User: The target is an SRPBCC family protein from Haloarculaceae.

Target sequence: MGRSITGGSSVRHIDSRPLLEDPIVIVLDDSIAIDATPADIAAFVANLDANYTLLSDDHIHFASLTGDPTTEGATFCQFEYFRERIVGGRYLVESVDPERRYVFAVTGPRSLLGGRLEFSIEPTADGVVLTERLELGYSVPLVSAVVDRLVGIAFADTIDALRAHQREGLENFRTAIETGTATLDP

Starting binder sequence: MSEEDRKDLLEVIKEVEELIEKYKDKPEEYPDMLFEILMAIIKNAKNDKEKFKEQLEVAKSLVKKKLG

In silico complex, binder last:
Amino acid sequence: MGRSITGGSSVRHIDSRPLLEDPIVIVLDDSIAIDATPADIAAFVANLDANYTLLSDDHIHFASLTGDPTTEGATFCQFEYFRERIVGGRYLVESVDPERRYVFAVTGPRSLLGGRLEFSIEPTADGVVLTERLELGYSVPLVSAVVDRLVGIAFADTIDALRAHQREGLENFRTAIETGTATLDP
Amino acid sequence: MSEEDRKDLLEVIKEVEELIEKYKDKPEEYPDMLFEILMAIIKNAKNDKEKFKEQLEVAKSLVKKKLG
Repeated sequence: MGRSITGGSSVRHIDSRPLLEDPIVIVLDDSIAIDATPADIAAFVANLDANYTLLSDDHIHFASLTGDPTTEGATFCQFEYFRERIVGGRYLVESVDPERRYVFAVTGPRSLLGGRLEFSIEPTADGVVLTERLELGYSVPLVSAVVDRLVGIAFADTIDALRAHQREGLENFRTAIETGTATLDP
Repeated sequence: MSEEDRKDLLEVIKEVEELIEKYKDKPEEYPDMLFEILMAIIKNAKNDKEKFKEQLEVAKSLVKKKLG
């Protein structure tokens, strides 16, 4: 039961809060099989400064602010064009299980929607299955049920667009690795 | 470039130079400076992807020139 505790994370008391998983308004979860190793996926993530724009024509820029995206406690920002708006923000590398799981949490001020992005890597006989879990919403439990209903009604078309964007990103992730276009430098 | 784009670029240059001055003696806070620069560009470029890319390259040049 290894714990990844690196530098000043606000989650240092995780064990004292077993009842509190952050409330999640919307979860978008999708998977893709890739002819690659877990190390290849980790290298892709470590080189996001080169690889981020391979995931979509709408991806504009990725910048590491401290450390790199495979190091717990590191920070980065990323920006993309989504539905005629530039969206993006500052992220914390909240949790890393090397070559298995990377969790990025949105930090700092933003609109009403919070966020976490999780990549999970499962080795298989023929490669890996990469799962992307996108978590959007407030983290206040008592308000979440009402917000869930309002967000689901108000943003139905946006949620459909996000699912399509997520699928496109996973397909481009696979293509970039399998065609040798991705930067996989150690 | 258009007159509007040139005016917007000059505004970004002014803001970036102010941020560089704010942070010049605080190298441990350069990650915060970089984030503030990126946010200033986002605010100015709004939803214009090509303007964002152009202004970002100018900002990178200014930081390199003034902070080495």

Reply: Every structure and binding outcome discussed here is a computed prediction, and none comes from an experiment.

User: What does K49E do to the binder?

Reply: It is predicted to be harmful. In the binder's third helix, K49 hydrogen-bonds to the backbone of target D57 and rests against target Y81, whereas the mutant has no reliable docked position. Glutamate cannot donate that bond and is probably repelled by this acidic target loop. The starting design remains the current lead.

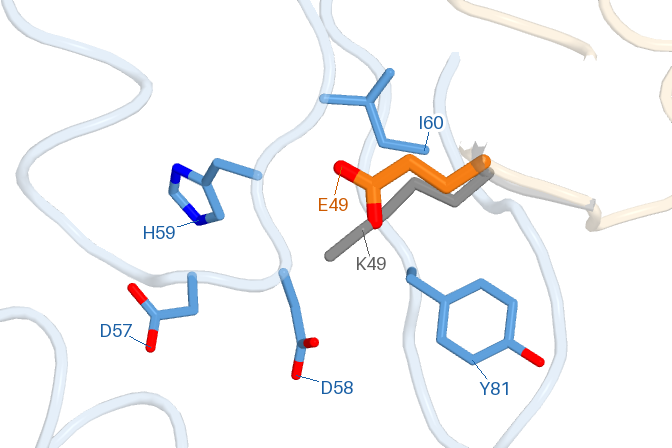
K49E is overlaid on the earlier pose near target D57, D58 and Y81, with the old side chain gray, the new one orange and target residues blue. Throughout, dashed lines are the polar contacts of just the one model drawn; the discussion ignores those that don't recur across predictions.

User: What about P31H together with F52E?

Reply: The predicted effect is negative, so neither is kept. Binder P31, in the second helix, sits against target L65 and T66, while binder F52, in the third, meets target I60 and H61. The mutant cannot be placed with confidence. Both changes put polar groups at nonpolar contacts, but either could be responsible.

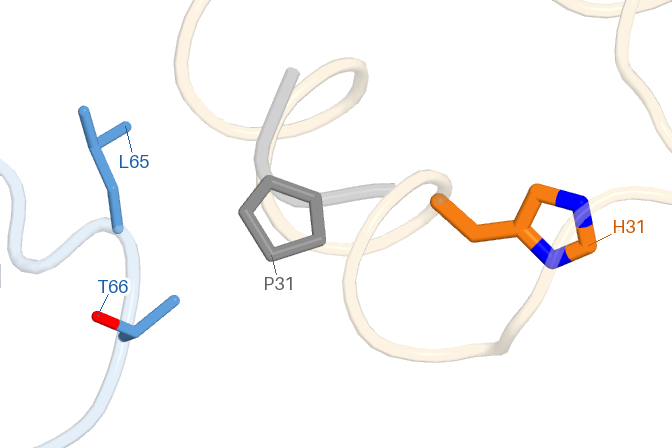
P31H is shown on the earlier pose beside target L65 and T66.

User: How does L34K fare?

Reply: This change is predicted to be very helpful, and the mutant becomes the current lead. L34, in the binder's second helix, leans on target L65. Lysine preserves that contact and adds a hydrogen bond to the backbone of target S64. Its long hydrocarbon stem likely stands in for leucine while its amino group reaches a backbone carbonyl.

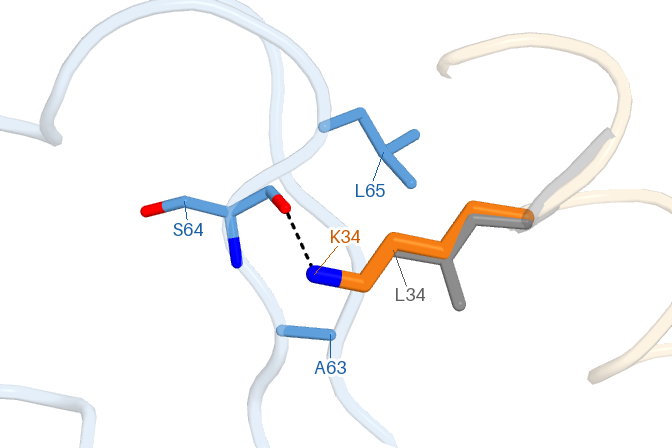
L34K appears with target A63, S64 and L65.

User: And M39I?

Reply: The predicted effect is strongly negative, so methionine stays. M39 extends from the binder's second helix to target F79, and with isoleucine no dependable complex emerges. Isoleucine branches next to the backbone, so it may lack the reach and flexibility to settle against that ring.

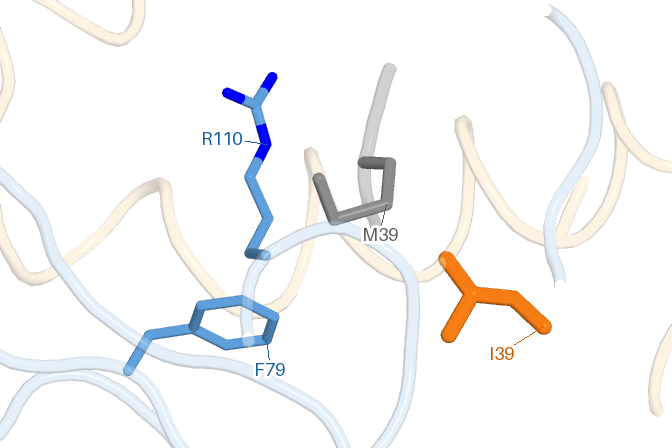
M39I is overlaid on the earlier pose near target F79 and R110.

User: What happens with M39L?

Reply: It too is predicted to be very harmful and is dropped. The mutant has no convincing pose in which to replace methionine's contact with target F79. Leucine is hydrophobic and suits helices, which suggests that methionine's slender, unbranched shape matters here.

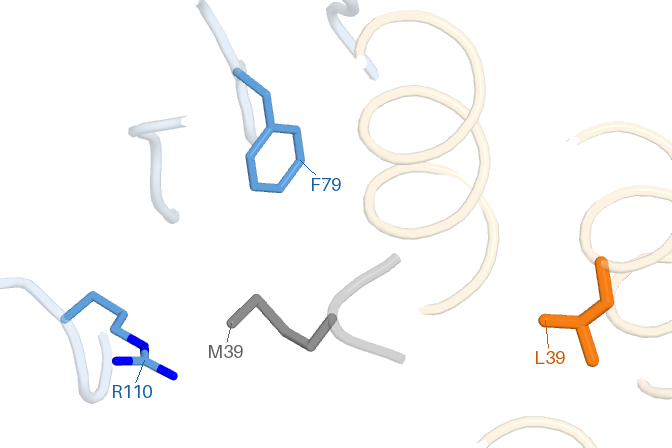
M39L is set on the earlier pose with target F79 and R110.

User: What does P31L do?

Reply: Its predicted effect is sharply negative, and proline is retained. Binder P31 fits against target L65 and T66, but the leucine mutant's placement is uncertain. Proline's compact ring may suit that spot, or its rigidity may shape the beginning of the second helix.

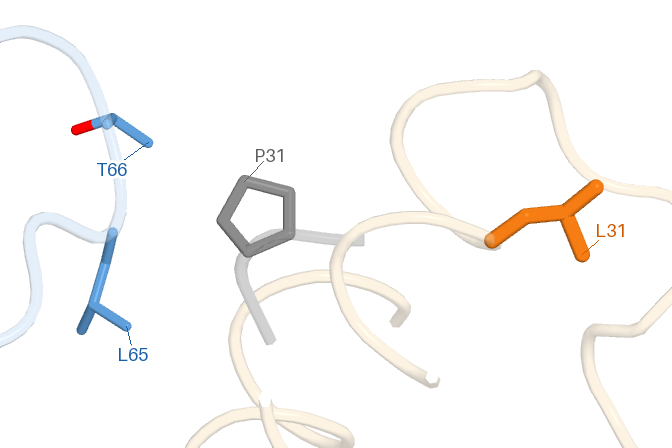
P31L is drawn on the earlier pose next to target L65 and T66.

User: How about I42V?

Reply: The predicted effect is positive, so I42V joins L34K in the current lead. I42, in the binder's second helix, touches target F79 and I86, while valine keeps only F79. Elsewhere, binder L38 gains contact with target C77, and binder F52 with target F79 and I86. Trimming the side chain plausibly lets its neighbors sit closer to the target's strands.

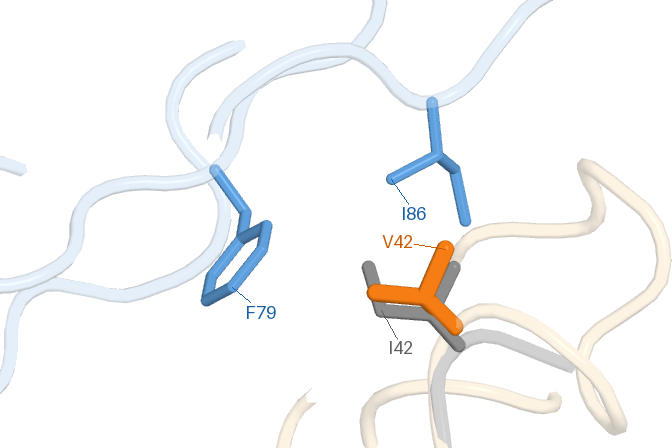
I42V is shown with target F79 and I86.

User: What comes of L10E?

Reply: It is predicted to be highly harmful and is set aside. L10, in the binder's first helix, makes no lasting contact with the target, yet the mutant lacks a trustworthy pose. Interface contacts do not explain this, though a charge here might disturb the packing of the binder's own helices.

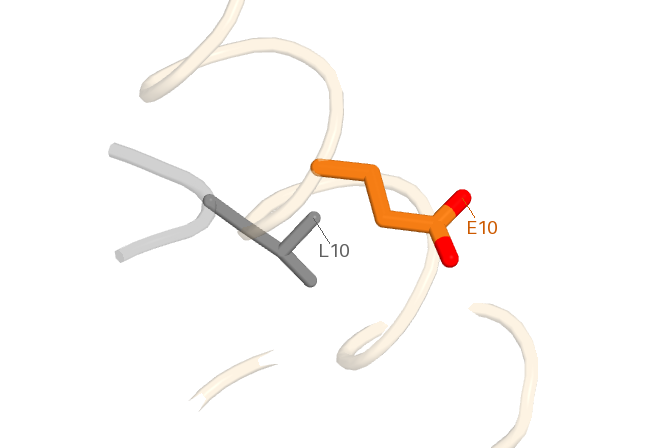
L10E is overlaid on the earlier pose, with no target residue near enough to draw.

User: And D48S?

Reply: That change is predicted to be harmless, with no clear gain, so the current lead keeps D48. Either residue in this binder loop only grazes target I86, suggesting that the charge matters little.

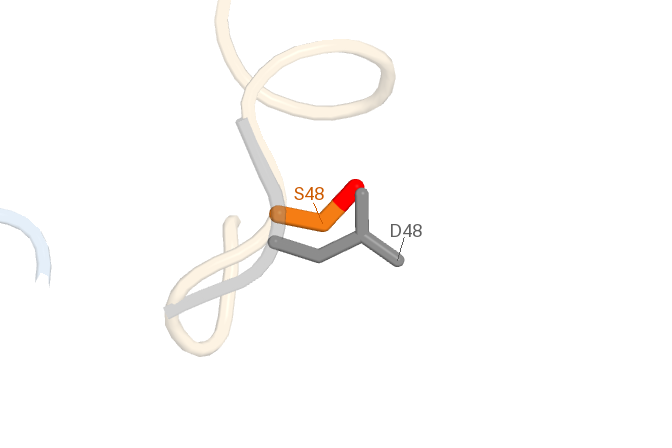
D48S is shown with no target residue in drawing range.

User: What is the effect of M39E?

Reply: Glutamate is predicted to be very harmful there and is not adopted. Where methionine lies against target F79, the mutant offers no credible binding arrangement. A carboxylate is costly to strip of water and probably makes a poor partner for that nonpolar ring.

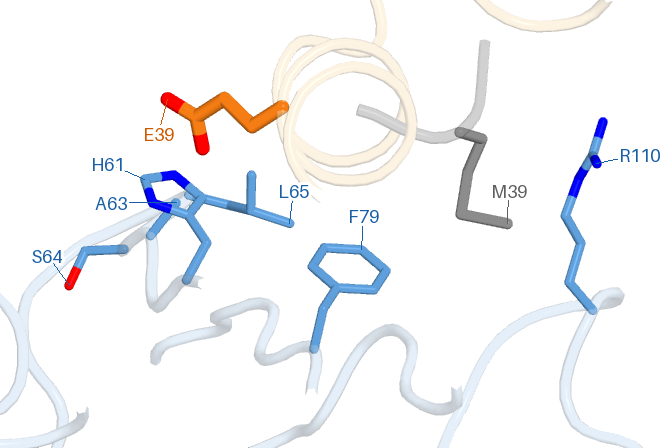
M39E is placed on the earlier pose amid target residues including F79 and R110.

User: How does V42P turn out?

Reply: The predicted effect is strongly negative, so valine remains. Binder V42 contacts target F79, while the proline mutant finds no well-defined position. Proline lacks the backbone hydrogen that helical bonding needs, and this far into the second helix it likely distorts the binding surface.

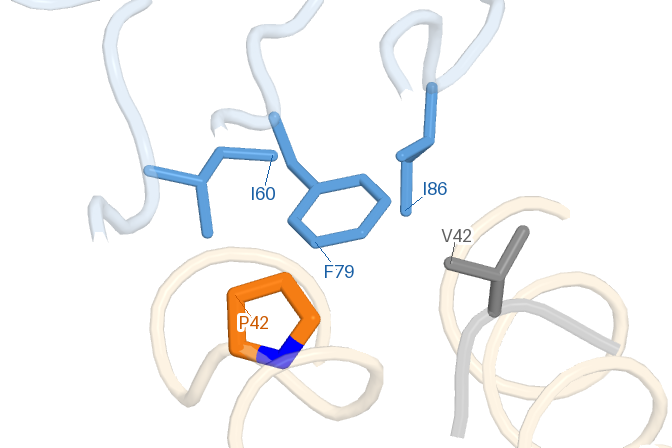
V42P is overlaid on the earlier pose near target I60, F79 and I86.

User: What about K34Y with F35Q?

Reply: Together they are predicted to be very harmful, and both are discarded. In the binder's second helix, Y34 trades lysine's contacts with target S64 and L65 for a hydrogen bond to target H61 and contact with target A63. Binder F35 lies against target L65, C77 and R90; glutamine loses C77 but adds a hydrogen bond to R90. Binder N47 also loses a backbone hydrogen bond with target Y81, and binder F52 leaves target H61. The new polar bonds apparently cannot repay these losses, although neither change can be blamed alone.

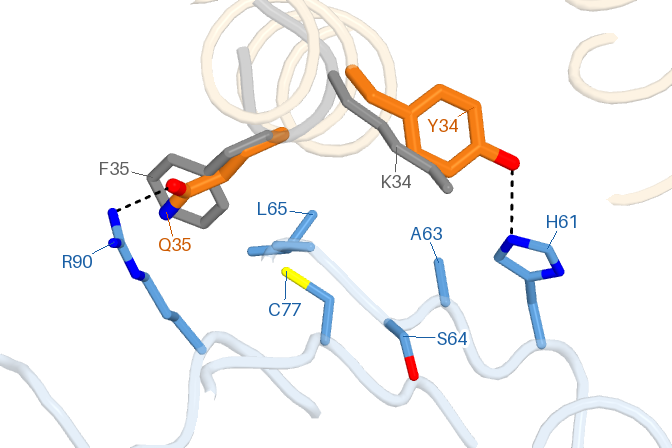
K34Y and F35Q appear with target H61, A63, S64, L65, C77 and R90.

User: What does P31L do now that the current lead carries V42?

Reply: Again the predicted effect is sharply negative, and P31 stays. Proline's fit against target L65 and T66 gives way to an unresolved pose, so the preference holds with either residue at binder position 42.

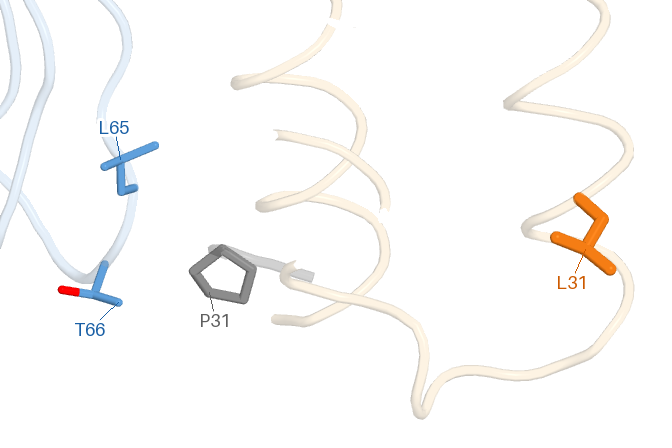
P31L is superimposed on the earlier pose by target L65 and T66.

User: And M39H?

Reply: Histidine is predicted to be harmful, leaving the current lead unchanged. Binder residue 39 switches from target F79 to target R110, which also gains contact with binder F35 and a salt bridge with binder E36. Engaging that loop arginine seems to be worth less than methionine's fit against F79.

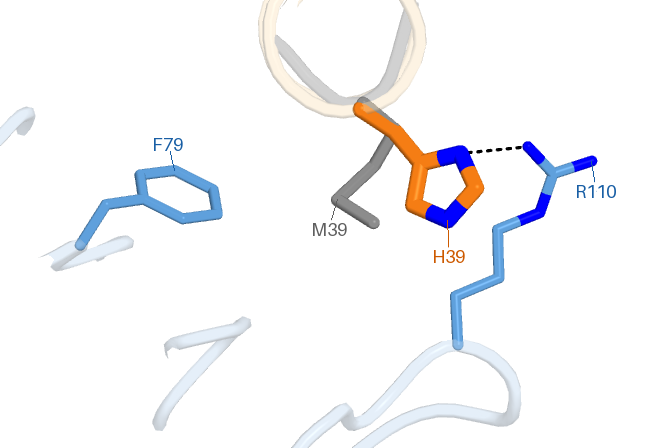
M39H is shown with target F79 and R110.

User: How do K49N and K53F fare together?

Reply: The pair is predicted to be highly harmful and is not carried forward. In the current lead, binder K49 bonds to the backbone of target D57, forms a salt bridge with target D58, and lies along target I60 and Y81. Binder K53, a helical turn away, only brushes I60. Neither replacement keeps a stable target contact, and the binder shifts. Its F35 gains target F79 and its V42 gains target I60 and I86, but its L38 loses target C77 and its N47 loses target R85 and I86. Losing K49 is a plausible cause, though this mutant does not isolate it.

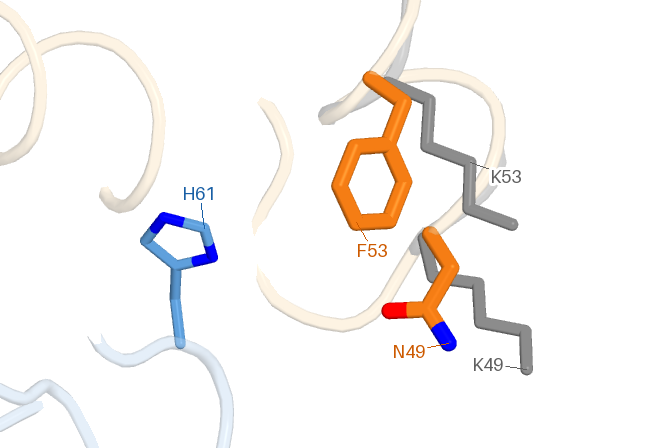
K49N and K53F are shown near target H61, with the old binder overlaid on the new pose.

User: What about V12L with A45S?

Reply: The predicted effect is positive, and both enter the current lead. Binder position 12, in the first helix, has no persistent target contact before or after, and position 45, in the second, just skims target I86 either way. Binder N47 loses its backbone hydrogen bond with target Y81. The contacts do not explain the gain, and neither change can take sole credit.

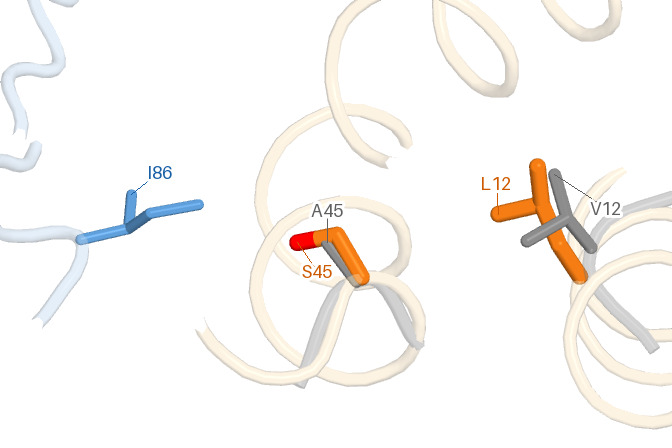
V12L and A45S are shown with target I86.

User: Which design comes out best overall?

Reply: The one carrying V12L, L34K, I42V and A45S. It is predicted to be far better than the start, with a confidently modelled interface.

Final sequence: MSEEDRKDLLELIKEVEELIEKYKDKPEEYPDMKFEILMAIVKNSKNDKEKFKEQLEVAKSLVKKKLG

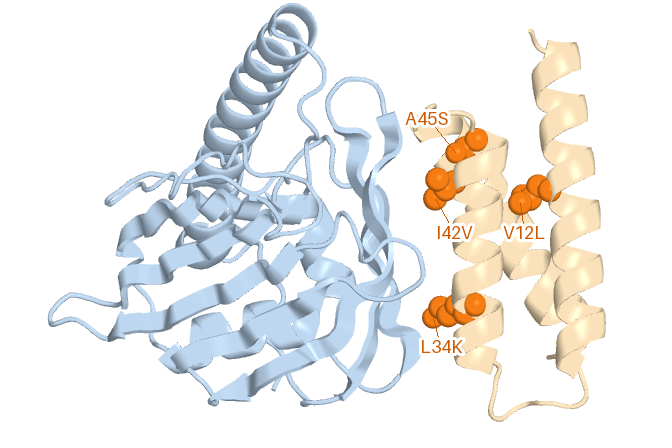
The whole final complex shows the target in pale blue, the binder in pale orange and side chains that differ from the start as orange spheres.

User: What does this target want from a binder?

Reply: The predictions favor a closely fitted nonpolar surface across the target's strands. On the binder's second helix, that means compact P31 against target L65 and T66, aromatic F35 against target L65, C77 and R90, and aliphatic L38 against target C77 and F79. Target F79 also takes flexible methionine at binder position 39 and small valine at 42. From the third helix, aromatic F52 covers target I60, H61, F79 and I86, while binder L56 adds nonpolar contact with H61.

Polar anchors complete the favored interface. Binder K34 bonds to the backbone of target S64, binder N47 to that of target I86, and binder K49 pairs with target D58. Both lysines also supply packing, so length and a polar tip seem useful together.

The predictions argue against an acidic residue at binder position 49, leucine at 31, proline at 42, and branched, acidic or histidine replacements at 39. They also disfavor glutamate at binder position 10, despite its lack of steady target contact, and trading established packing for extra polar bonds.